Mutating a minibinder against a rubrerythrin domain

The binder covers a mostly helical surface where a cluster of acidic side chains lies beside a hydrophobic patch. That surface belongs to a rubrerythrin diiron-binding domain-containing protein from Chloroflexota, and the sequence shown may be a single domain of it. All structures and binding outcomes here are computed predictions, and none is a laboratory measurement.

Target sequence: MSEEATVGELFELAIAAEKTAEKLYRGLGARFAHHEEVADFWRSYAAEEAGHAKWLKRLREGLDAGRLSAPADPVTLENARQVLQFSVENTLQEIENLEDAYQLANELENSETNAIFEFLITNFSSDEETQSFLRAQLRDHVARLMIDLPTQFKSVVVRRGIKASKP

Starting minibinder, 80 residues: MPKTRKERRREKFVEQLRKVARSVLEEVKENPKARELLEEGLRDLAEGRFPPNPEARIAANVIIYVLTVDEEEREEEERR

The two are predicted to dock like this:
């Protein structure tokens, strides 16, 4: 009964969710490959998701079987599963311009994935310096959508005009 | 007329930004430094410059986005 709602399963779902986000952002990079600066942004953004997955794997490797078998909140697990219901291929097909991509990225970054990441680093890392680093990285990652897009892409009108390759 | 997933995503995004915009405007009423930062960010964006202060960047971008969306909705209503 509680084996399906375990800390180990939560780590597996969280890692899978970060990898799904990485795949989506790499797909955005491909959809905008004819715009070098845009594609570079999405590839860099995807690399940050890969980093999140790598840190979750490191935290999991530090836990013994007893801790991994401990109960996890079933609602948290269900939220993680809902993030994994994204069809990468279908979602990328919906993207017609950079504004669509921007709104998708904001949807993903406001999903439960980030809350679950923060929960896991808070509860399963004993090193406060690592926790502070990872929280800052997550905060900066989320803020990049508003801060680090090149100036020419900050207008909603401009983003609508930057078309994704292939309908 | 059912809404598409893409339309629902846009609506949720716009509503989230309207909440942030309202929060920014309330802070500006009570905090002269916040007002100065917002005005600096708006001026920088209007002149094609990248606002150097992160808080000013976020606030100015959100305000401009919401104003753009609100104007578009007003224009659509006038065409009906």
């Amino acid at each position: 009964m509680s084996e399906e709602a375990t800390v180990g399963e939560l780590f597996e779902l969280a890692i899978a969710a970060e990898k799904t986000a990485e795949k989506l952002y790499r797909g955005l990079g491909a959809r905008f490959a004819h715009h070098e600066e845009v594609a570079d942004f999405w590839r860099s953004y995807a690399a940050e998701e890969a980093g999140h997955a790598k840190w979750l794997k490191r935290l999991r490797e530090g836990l013994d079987a007893g801790r991994l078998s401990a109960p996890a909140d079933p609602v948290t697990l269900e939220n993680a599963r809902q993030v994994l219901q994204f069809s990468v291929e279908n979602t990328l097909q919906e993207i017609e311009n950079l504004e669509d991509a921007y709104q998708l990225a904001n949807e993903l970054e406001n999903s439960e994935t980030n809350a679950i990441f923060e929960f896991l680093i808070t509860n399963f890392s004993s090193d406060e310096e690592t926790q502070s680093f990872l929280r800052a990285q997550l905060r900066d990652h989320v803020a990049r959508l508003m801060i680090d897009l090149p100036t020419q892409f900050k207008s909603v009108v401009v983003r609508r005009g930057i078309k994704a390759s292939k309908p | 007329m059912p809404k598409t997933r893409k339309e629902r995503r846009r609506e949720k995004f716009v509503e989230q930004l309207r909440k942030v915009a309202r929060s920014v405007l309330e802070e500006v009423k009570e905090n002269p430094k916040a007002r100065e930062l917002l005005e600096e960010g708006l001026r920088d964006l209007a002149e094609g410059r990248f606002p150097p202060n992160p808080e000013a960047r976020i606030a100015a971008n959100v305000i401009i986005y919401v104003l753009t969306v609100d104007e578009e909705e007003r224009e659509e209503e006038e065409r009906r």

Each variant is made from and compared with the current lead, the best design so far.

Q: Binder Tyr65, in helix 3, hydrogen bonds to target Glu99 and Gln103 and rests against Val156. Does Y65T weaken or strengthen the association?

A: It greatly weakens the predicted association, leaving no reliable pose. Threonine keeps a hydroxyl but is probably too short to deliver it to the same partners.

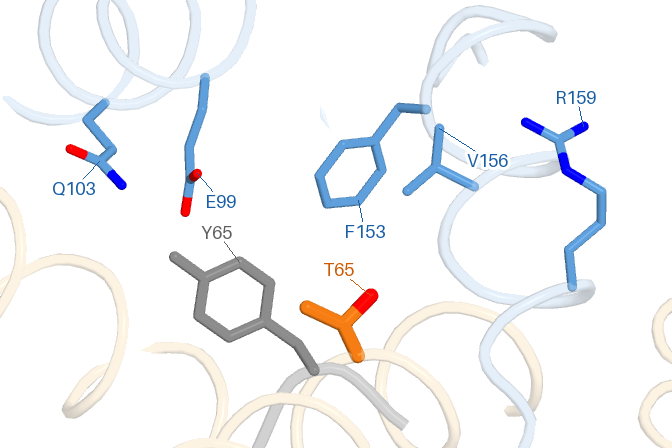
Y65T, with the old side chain gray, the new one orange, and target residues including Glu99, Gln103 and Val156 blue. These views use one predicted model apiece and draw its polar contacts as dashes; the discussion ignores those that don't recur across predictions.

Q: Binder Arg9, in helix 1, forms salt bridges with target Glu94 and Glu107 and lies along Gln103 and Leu104. Would R9H bind any differently?

A: Yes, far more weakly in the model, with no dependable placement. Histidine, shorter and mostly uncharged, is unlikely to bridge those glutamates.

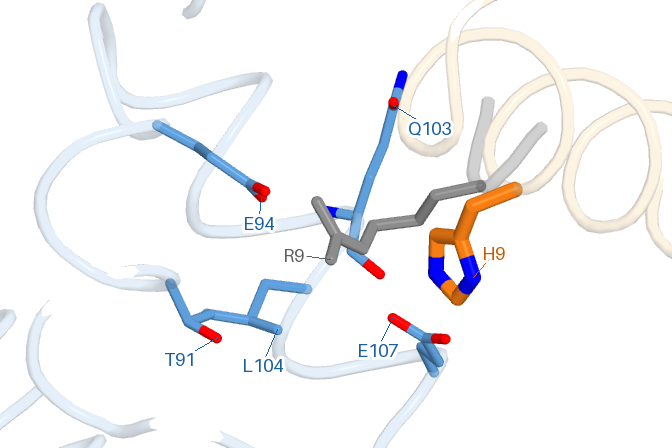
R9H laid onto the earlier pose, near target Glu94 and Glu107.

Q: How would R9K, replacing that same salt-bridging arginine, change the interaction?

A: It would weaken it sharply, by prediction, and the pose is again uncertain. Lysine keeps the charge, so arginine's reach and broad guanidinium group seem to matter too.

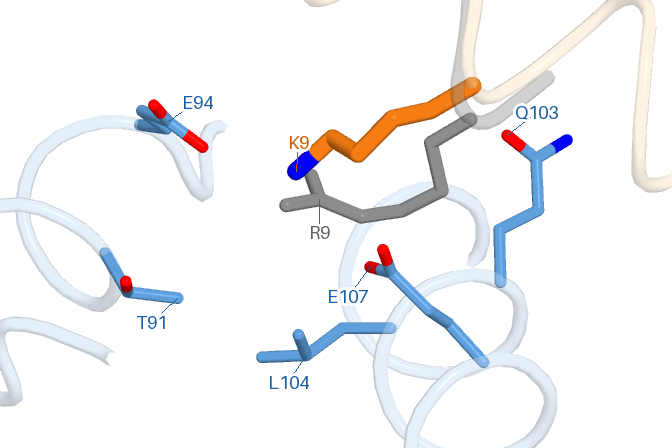
R9K laid onto the earlier pose, near target Glu94 and Glu107.

Q: Binder Phe13, in helix 1, nestles against target Tyr102, Gln103 and Asn106. Would skipping F13L mean missing a better binder?

A: No, predicted binding declines steeply, and no convincing complex emerges. Leucine is hydrophobic but probably cannot replace the ring's flat face.

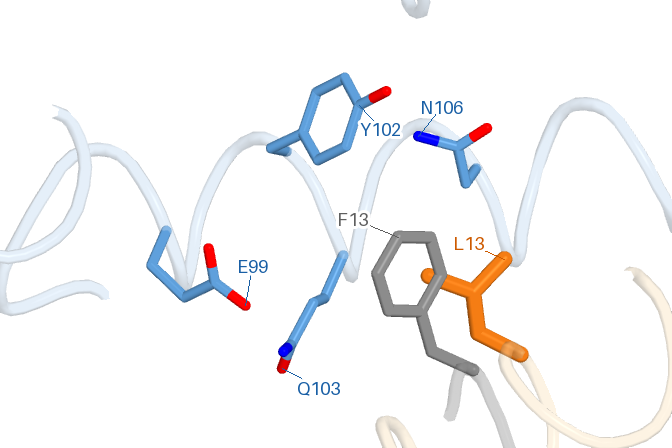
F13L beside target Tyr102, Gln103 and Asn106.

Q: Binder Val62, in helix 3, just grazes target Met146. Is binding enhanced by V62M?

A: No, modelled binding is greatly diminished, without a trustworthy pose. The longer methionine may crowd the interface, though the original light contact hardly explains such a loss.

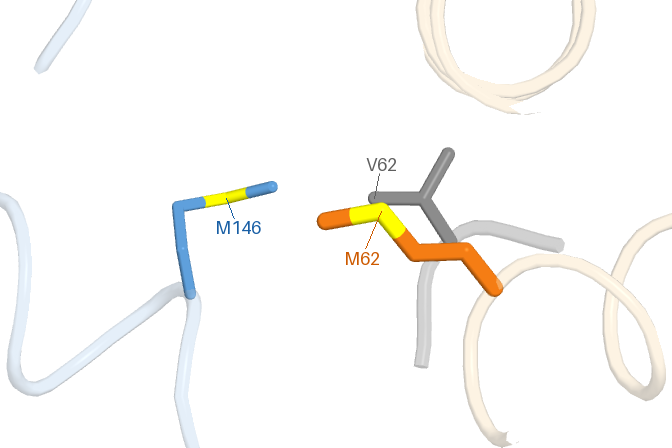
V62M beside target Met146.

Q: Binder Lys6, in helix 1, hydrogen bonds to the backbone of target Glu94 and pairs with Glu96 and Asp100. Could you say whether K6R is favourable?

A: It is predicted to be unfavourable, and the binder's placement becomes doubtful. The charge remains, so the bulkier tip may fit poorly against this backbone.

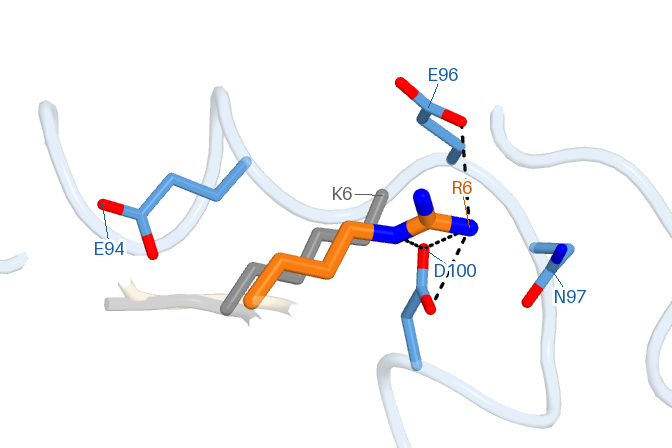
K6R beside target Glu94, Glu96 and Asp100.

Q: Binder Ile58, in helix 3, leans on target Ile147. Does I58V weaken or strengthen the association?

A: Neither, by prediction, so the starting design remains the current lead. Valine meets target Met146 and Ile147 in a shifted pose. New packing elsewhere, including binder Leu17 on target Met146, may offset the hydrogen bond lost between binder Tyr65 and target Gln103.

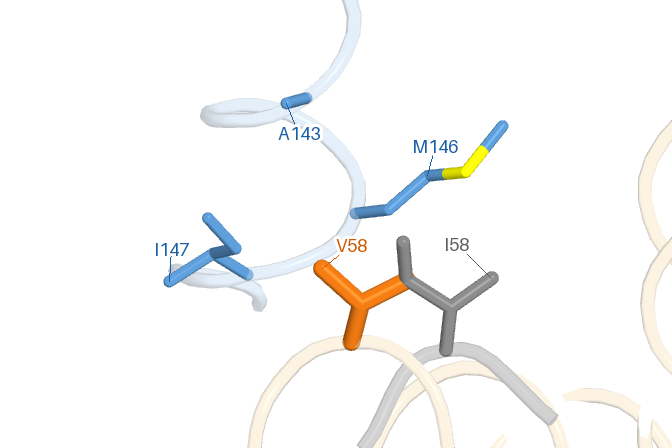
I58V beside target Met146 and Ile147.

Q: Binder Arg10, in helix 1, touches target Gln103 near the like-charged Arg160, while binder Phe50, in a loop, brushes target Ile147, Thr151 and Lys154. Would R10K with F50K bind any differently?

A: Yes, more strongly in the model, and this variant becomes the current lead. Lys10 still touches target Gln103 but no longer sits close to Arg160, and Lys50 skims target Asp148. Binder Arg5 gains packing against target Phe86, while binder Tyr65 loses its bond to Gln103. Reduced repulsion may help, but neither mutation can be credited alone.

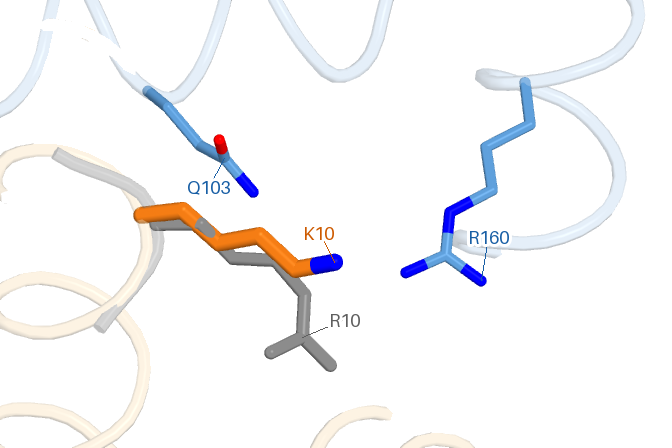
R10K beside target Gln103 and Arg160.

Q: Binder Gln16, in helix 1, now hydrogen bonds to target Asn106, and binder Asn61, in helix 3, to the backbone of target Met146. How would Q16T with N61D change the interaction?

A: They would be expected to weaken it. The pose shifts and those bonds disappear. Threonine may be too short, and aspartate cannot donate a hydrogen bond to a backbone carbonyl, so either could be responsible.

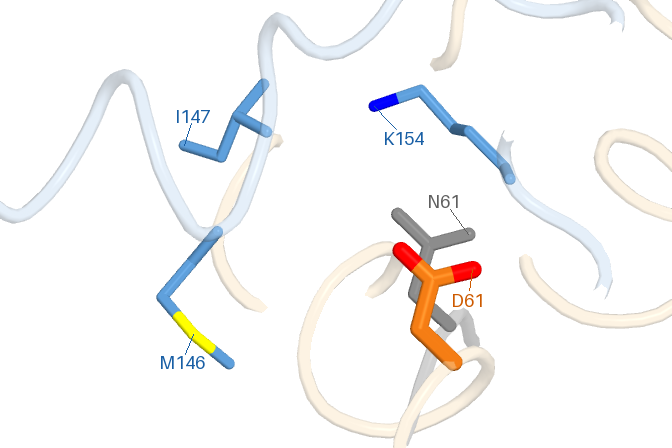
N61D beside target Met146, Ile147 and Lys154.

Q: In the current lead, binder Phe13 rests on target Gln103 and Asn106. Would skipping F13L here mean missing a better binder?

A: No, computed binding again falls sharply, with no settled pose. The apparent need for the ring persists in this background.

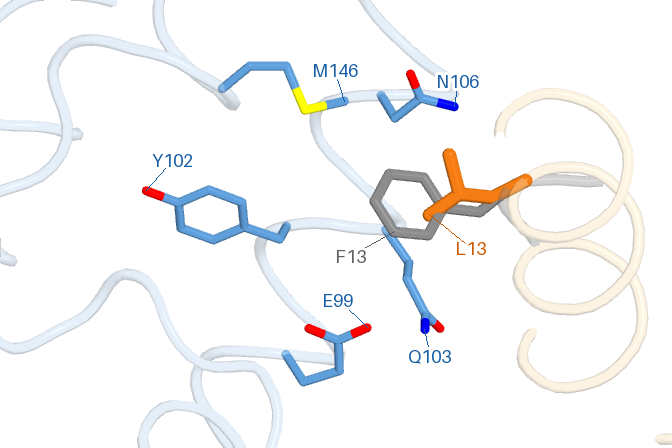
F13L laid onto the earlier pose, near target Tyr102, Gln103 and Asn106.

Q: Binder Tyr65 still hydrogen bonds to target Glu99. Is binding enhanced by Y65F?

A: No, predicted binding is severely diminished, and the binder cannot be placed reliably. Only the hydroxyl is removed, which points to its bond with Glu99. Together with Y65T, this suggests that both hydroxyl and reach are needed.

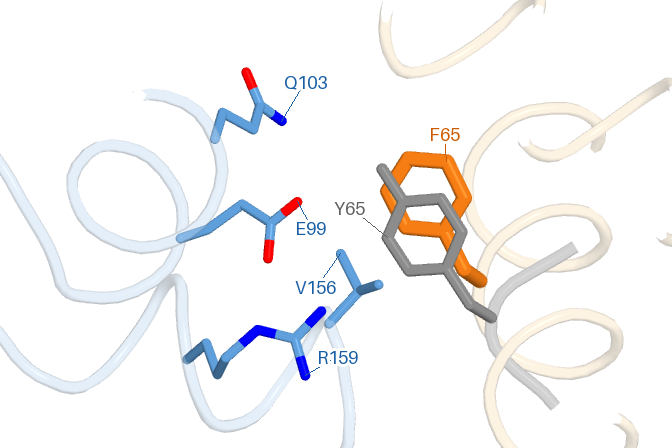
Y65F beside target Glu99, Gln103 and Val156.

Q: Binder Lys6 holds the backbone of target Glu94 and the carboxylate of Asp100. Could you say whether K6S is favourable?

A: It is unfavourable in the model. Serine only grazes Glu94, the salt bridge goes and the pose moves. Since arginine also fares worse, the site seems to prefer lysine's shape as well as its charge.

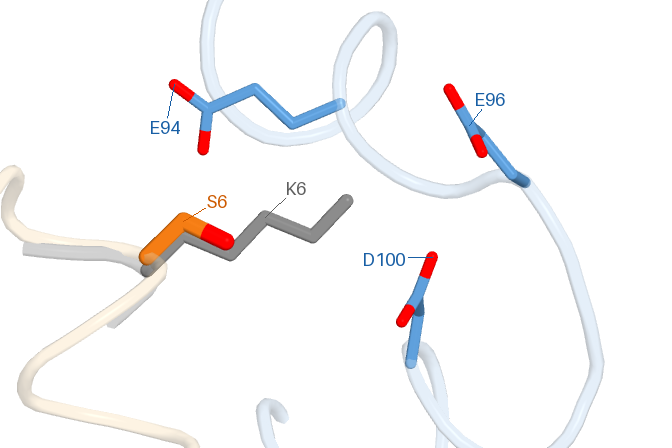
K6S beside target Glu94, Glu96 and Asp100.

Q: Binder Ile58 now sits against target Met146 and Ile147. Does I58K weaken or strengthen the association?

A: It strengthens the predicted association and is carried forward. Lysine keeps those partners, presumably through its hydrocarbon stem. Binder Arg57 and Asn61 gain hydrogen bonds to the target backbone at Ile147 and Leu149 respectively, and binder Gln16 reaches Met146. Unlike isoleucine or valine, an unbranched chain may let its neighbours settle closer.

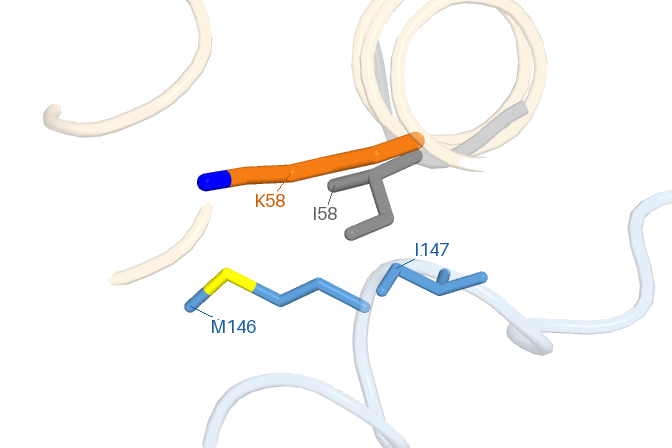
I58K beside target Met146 and Ile147, with the old binder laid onto the new pose.

Q: Binder Arg5, in helix 1, lies against target Phe86 and pairs with Glu107, while binder Leu67, in helix 3, has no consistent target partner. Would R5M with L67F bind any differently?

A: Yes, more weakly, by prediction. Neither new residue engages the target steadily. Binder Asn61 also loses target Leu149, and binder Lys50 loses a salt bridge with target Glu37. Removing Arg5's charge is a plausible cause, but L67F may contribute.

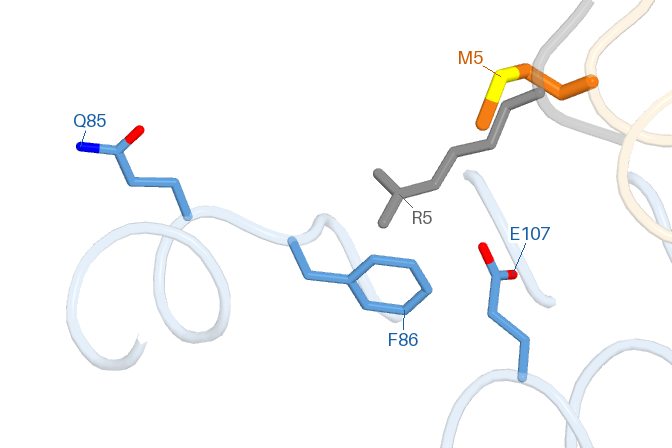
R5M beside target Gln85, Phe86 and Glu107.

Q: Binder Phe13 now touches target Tyr102, Gln103, Asn106 and Leu149, while binder Glu71, in helix 3, makes no lasting contact. How would F13S with E71D change the interaction?

A: They would greatly weaken the modelled interaction, leaving no credible pose. Losing the ring is the likelier cause, though this variant cannot separate the mutations.

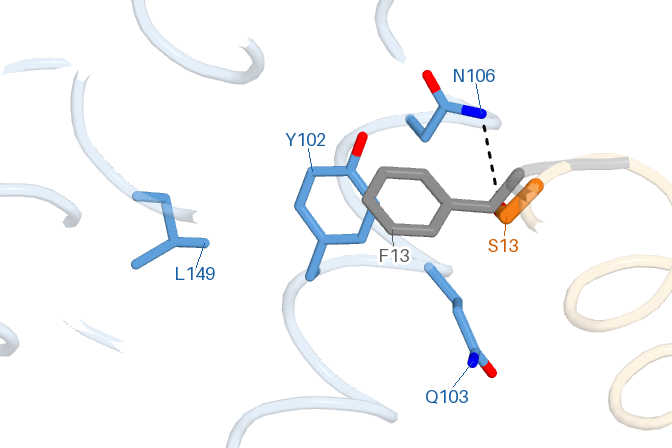
F13S beside target Tyr102, Gln103, Asn106 and Leu149.

Q: Binder Gln16 hydrogen bonds to target Asn106 and Asn110, and binder Asn61 to the target backbone at Ile147 and Leu149. Would skipping Q16A with N61I mean missing a better binder?

A: No, predicted binding declines greatly. The pose shifts, Ala16 has no steady partner, and Ile61 keeps only packing against Leu149. Neither side chain can hydrogen bond, which probably matters, though their shares of the loss are unknown.

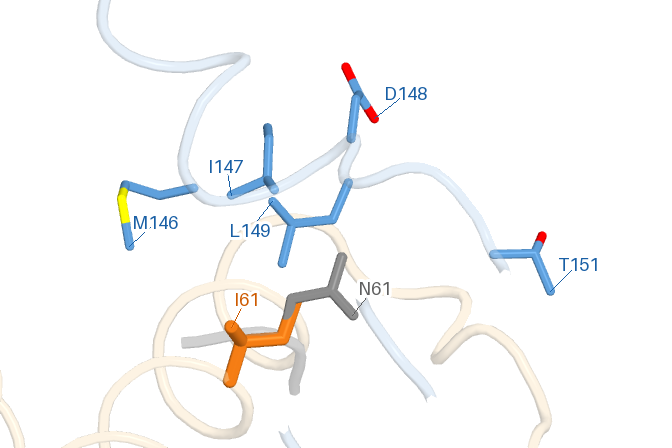
N61I beside target Ile147, Leu149 and Thr151.

Q: Is binding enhanced by F13S alone, replacing the binder ring that meets target Tyr102, Gln103, Asn106 and Leu149?

A: No, computed binding is drastically diminished, with no clear pose. This mutation suffices without E71D, probably because little serine leaves the ring's space empty.

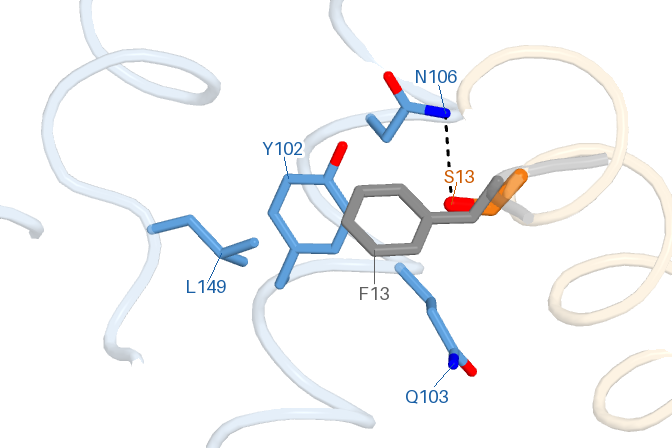
F13S alone, beside target Tyr102, Gln103, Asn106 and Leu149.

Q: Binder Leu17, in helix 1, lightly brushes target Leu149. Could you say whether L17V is favourable?

A: It is predicted to be favourable and joins the current lead. Val17 fits against target Met146 and Leu149, and binder Phe13 reaches target Phe153, although binder Gln16 loses target Asn106, Asn110 and Met146. The smaller side chain may allow snugger hydrophobic packing that outweighs those losses.

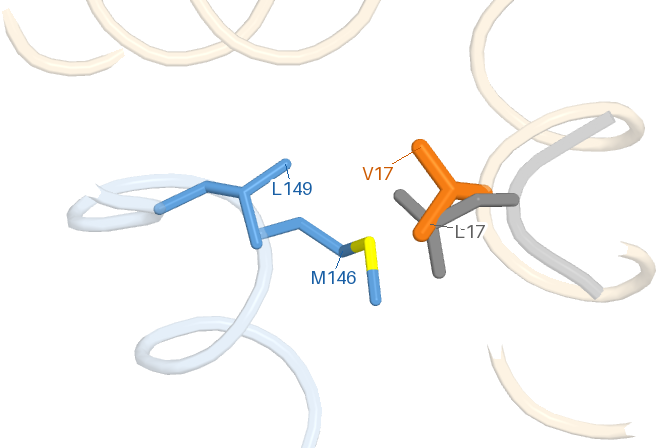
L17V beside target Met146 and Leu149.

The best design overall carries R10K, L17V, F50K and I58K. It is predicted to bind far better than the start, and its interface is modelled with confidence.

Final sequence: MPKTRKERRKEKFVEQVRKVARSVLEEVKENPKARELLEEGLRDLAEGRKPPNPEARKAANVIIYVLTVDEEEREEEERR

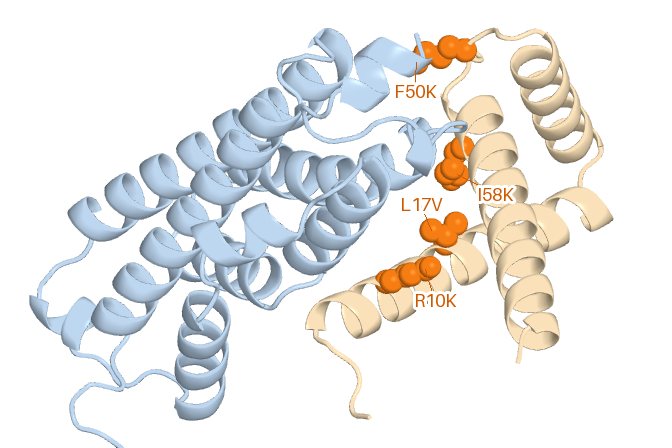
The final complex, with the target pale blue, the binder pale orange and side chains that differ from the start as orange spheres.

At the target's acidic cluster, the predictions favour particular positive side chains on binder helix 1: arginine at 9 for target Glu94 and Glu107, lysine at 6 for Asp100 and the Glu94 backbone, and possibly arginine at 5. They also favour phenylalanine at binder position 13, spanning target Tyr102, Gln103, Leu149 and Phe153, and tyrosine at 65, presenting its hydroxyl to target Glu99.

Around target Met146, Ile147 and Leu149, they favour compact valines at binder positions 17 and 62 and lysine at 58. A backbone-bonding asparagine at 61 and lysines at 10 and 50 also look useful, though only paired mutations support them. The changes to avoid are removing the ring at 13 or the hydroxyl at 65, lengthening 62 to methionine, and treating lysine and arginine as interchangeable at 6 and 9.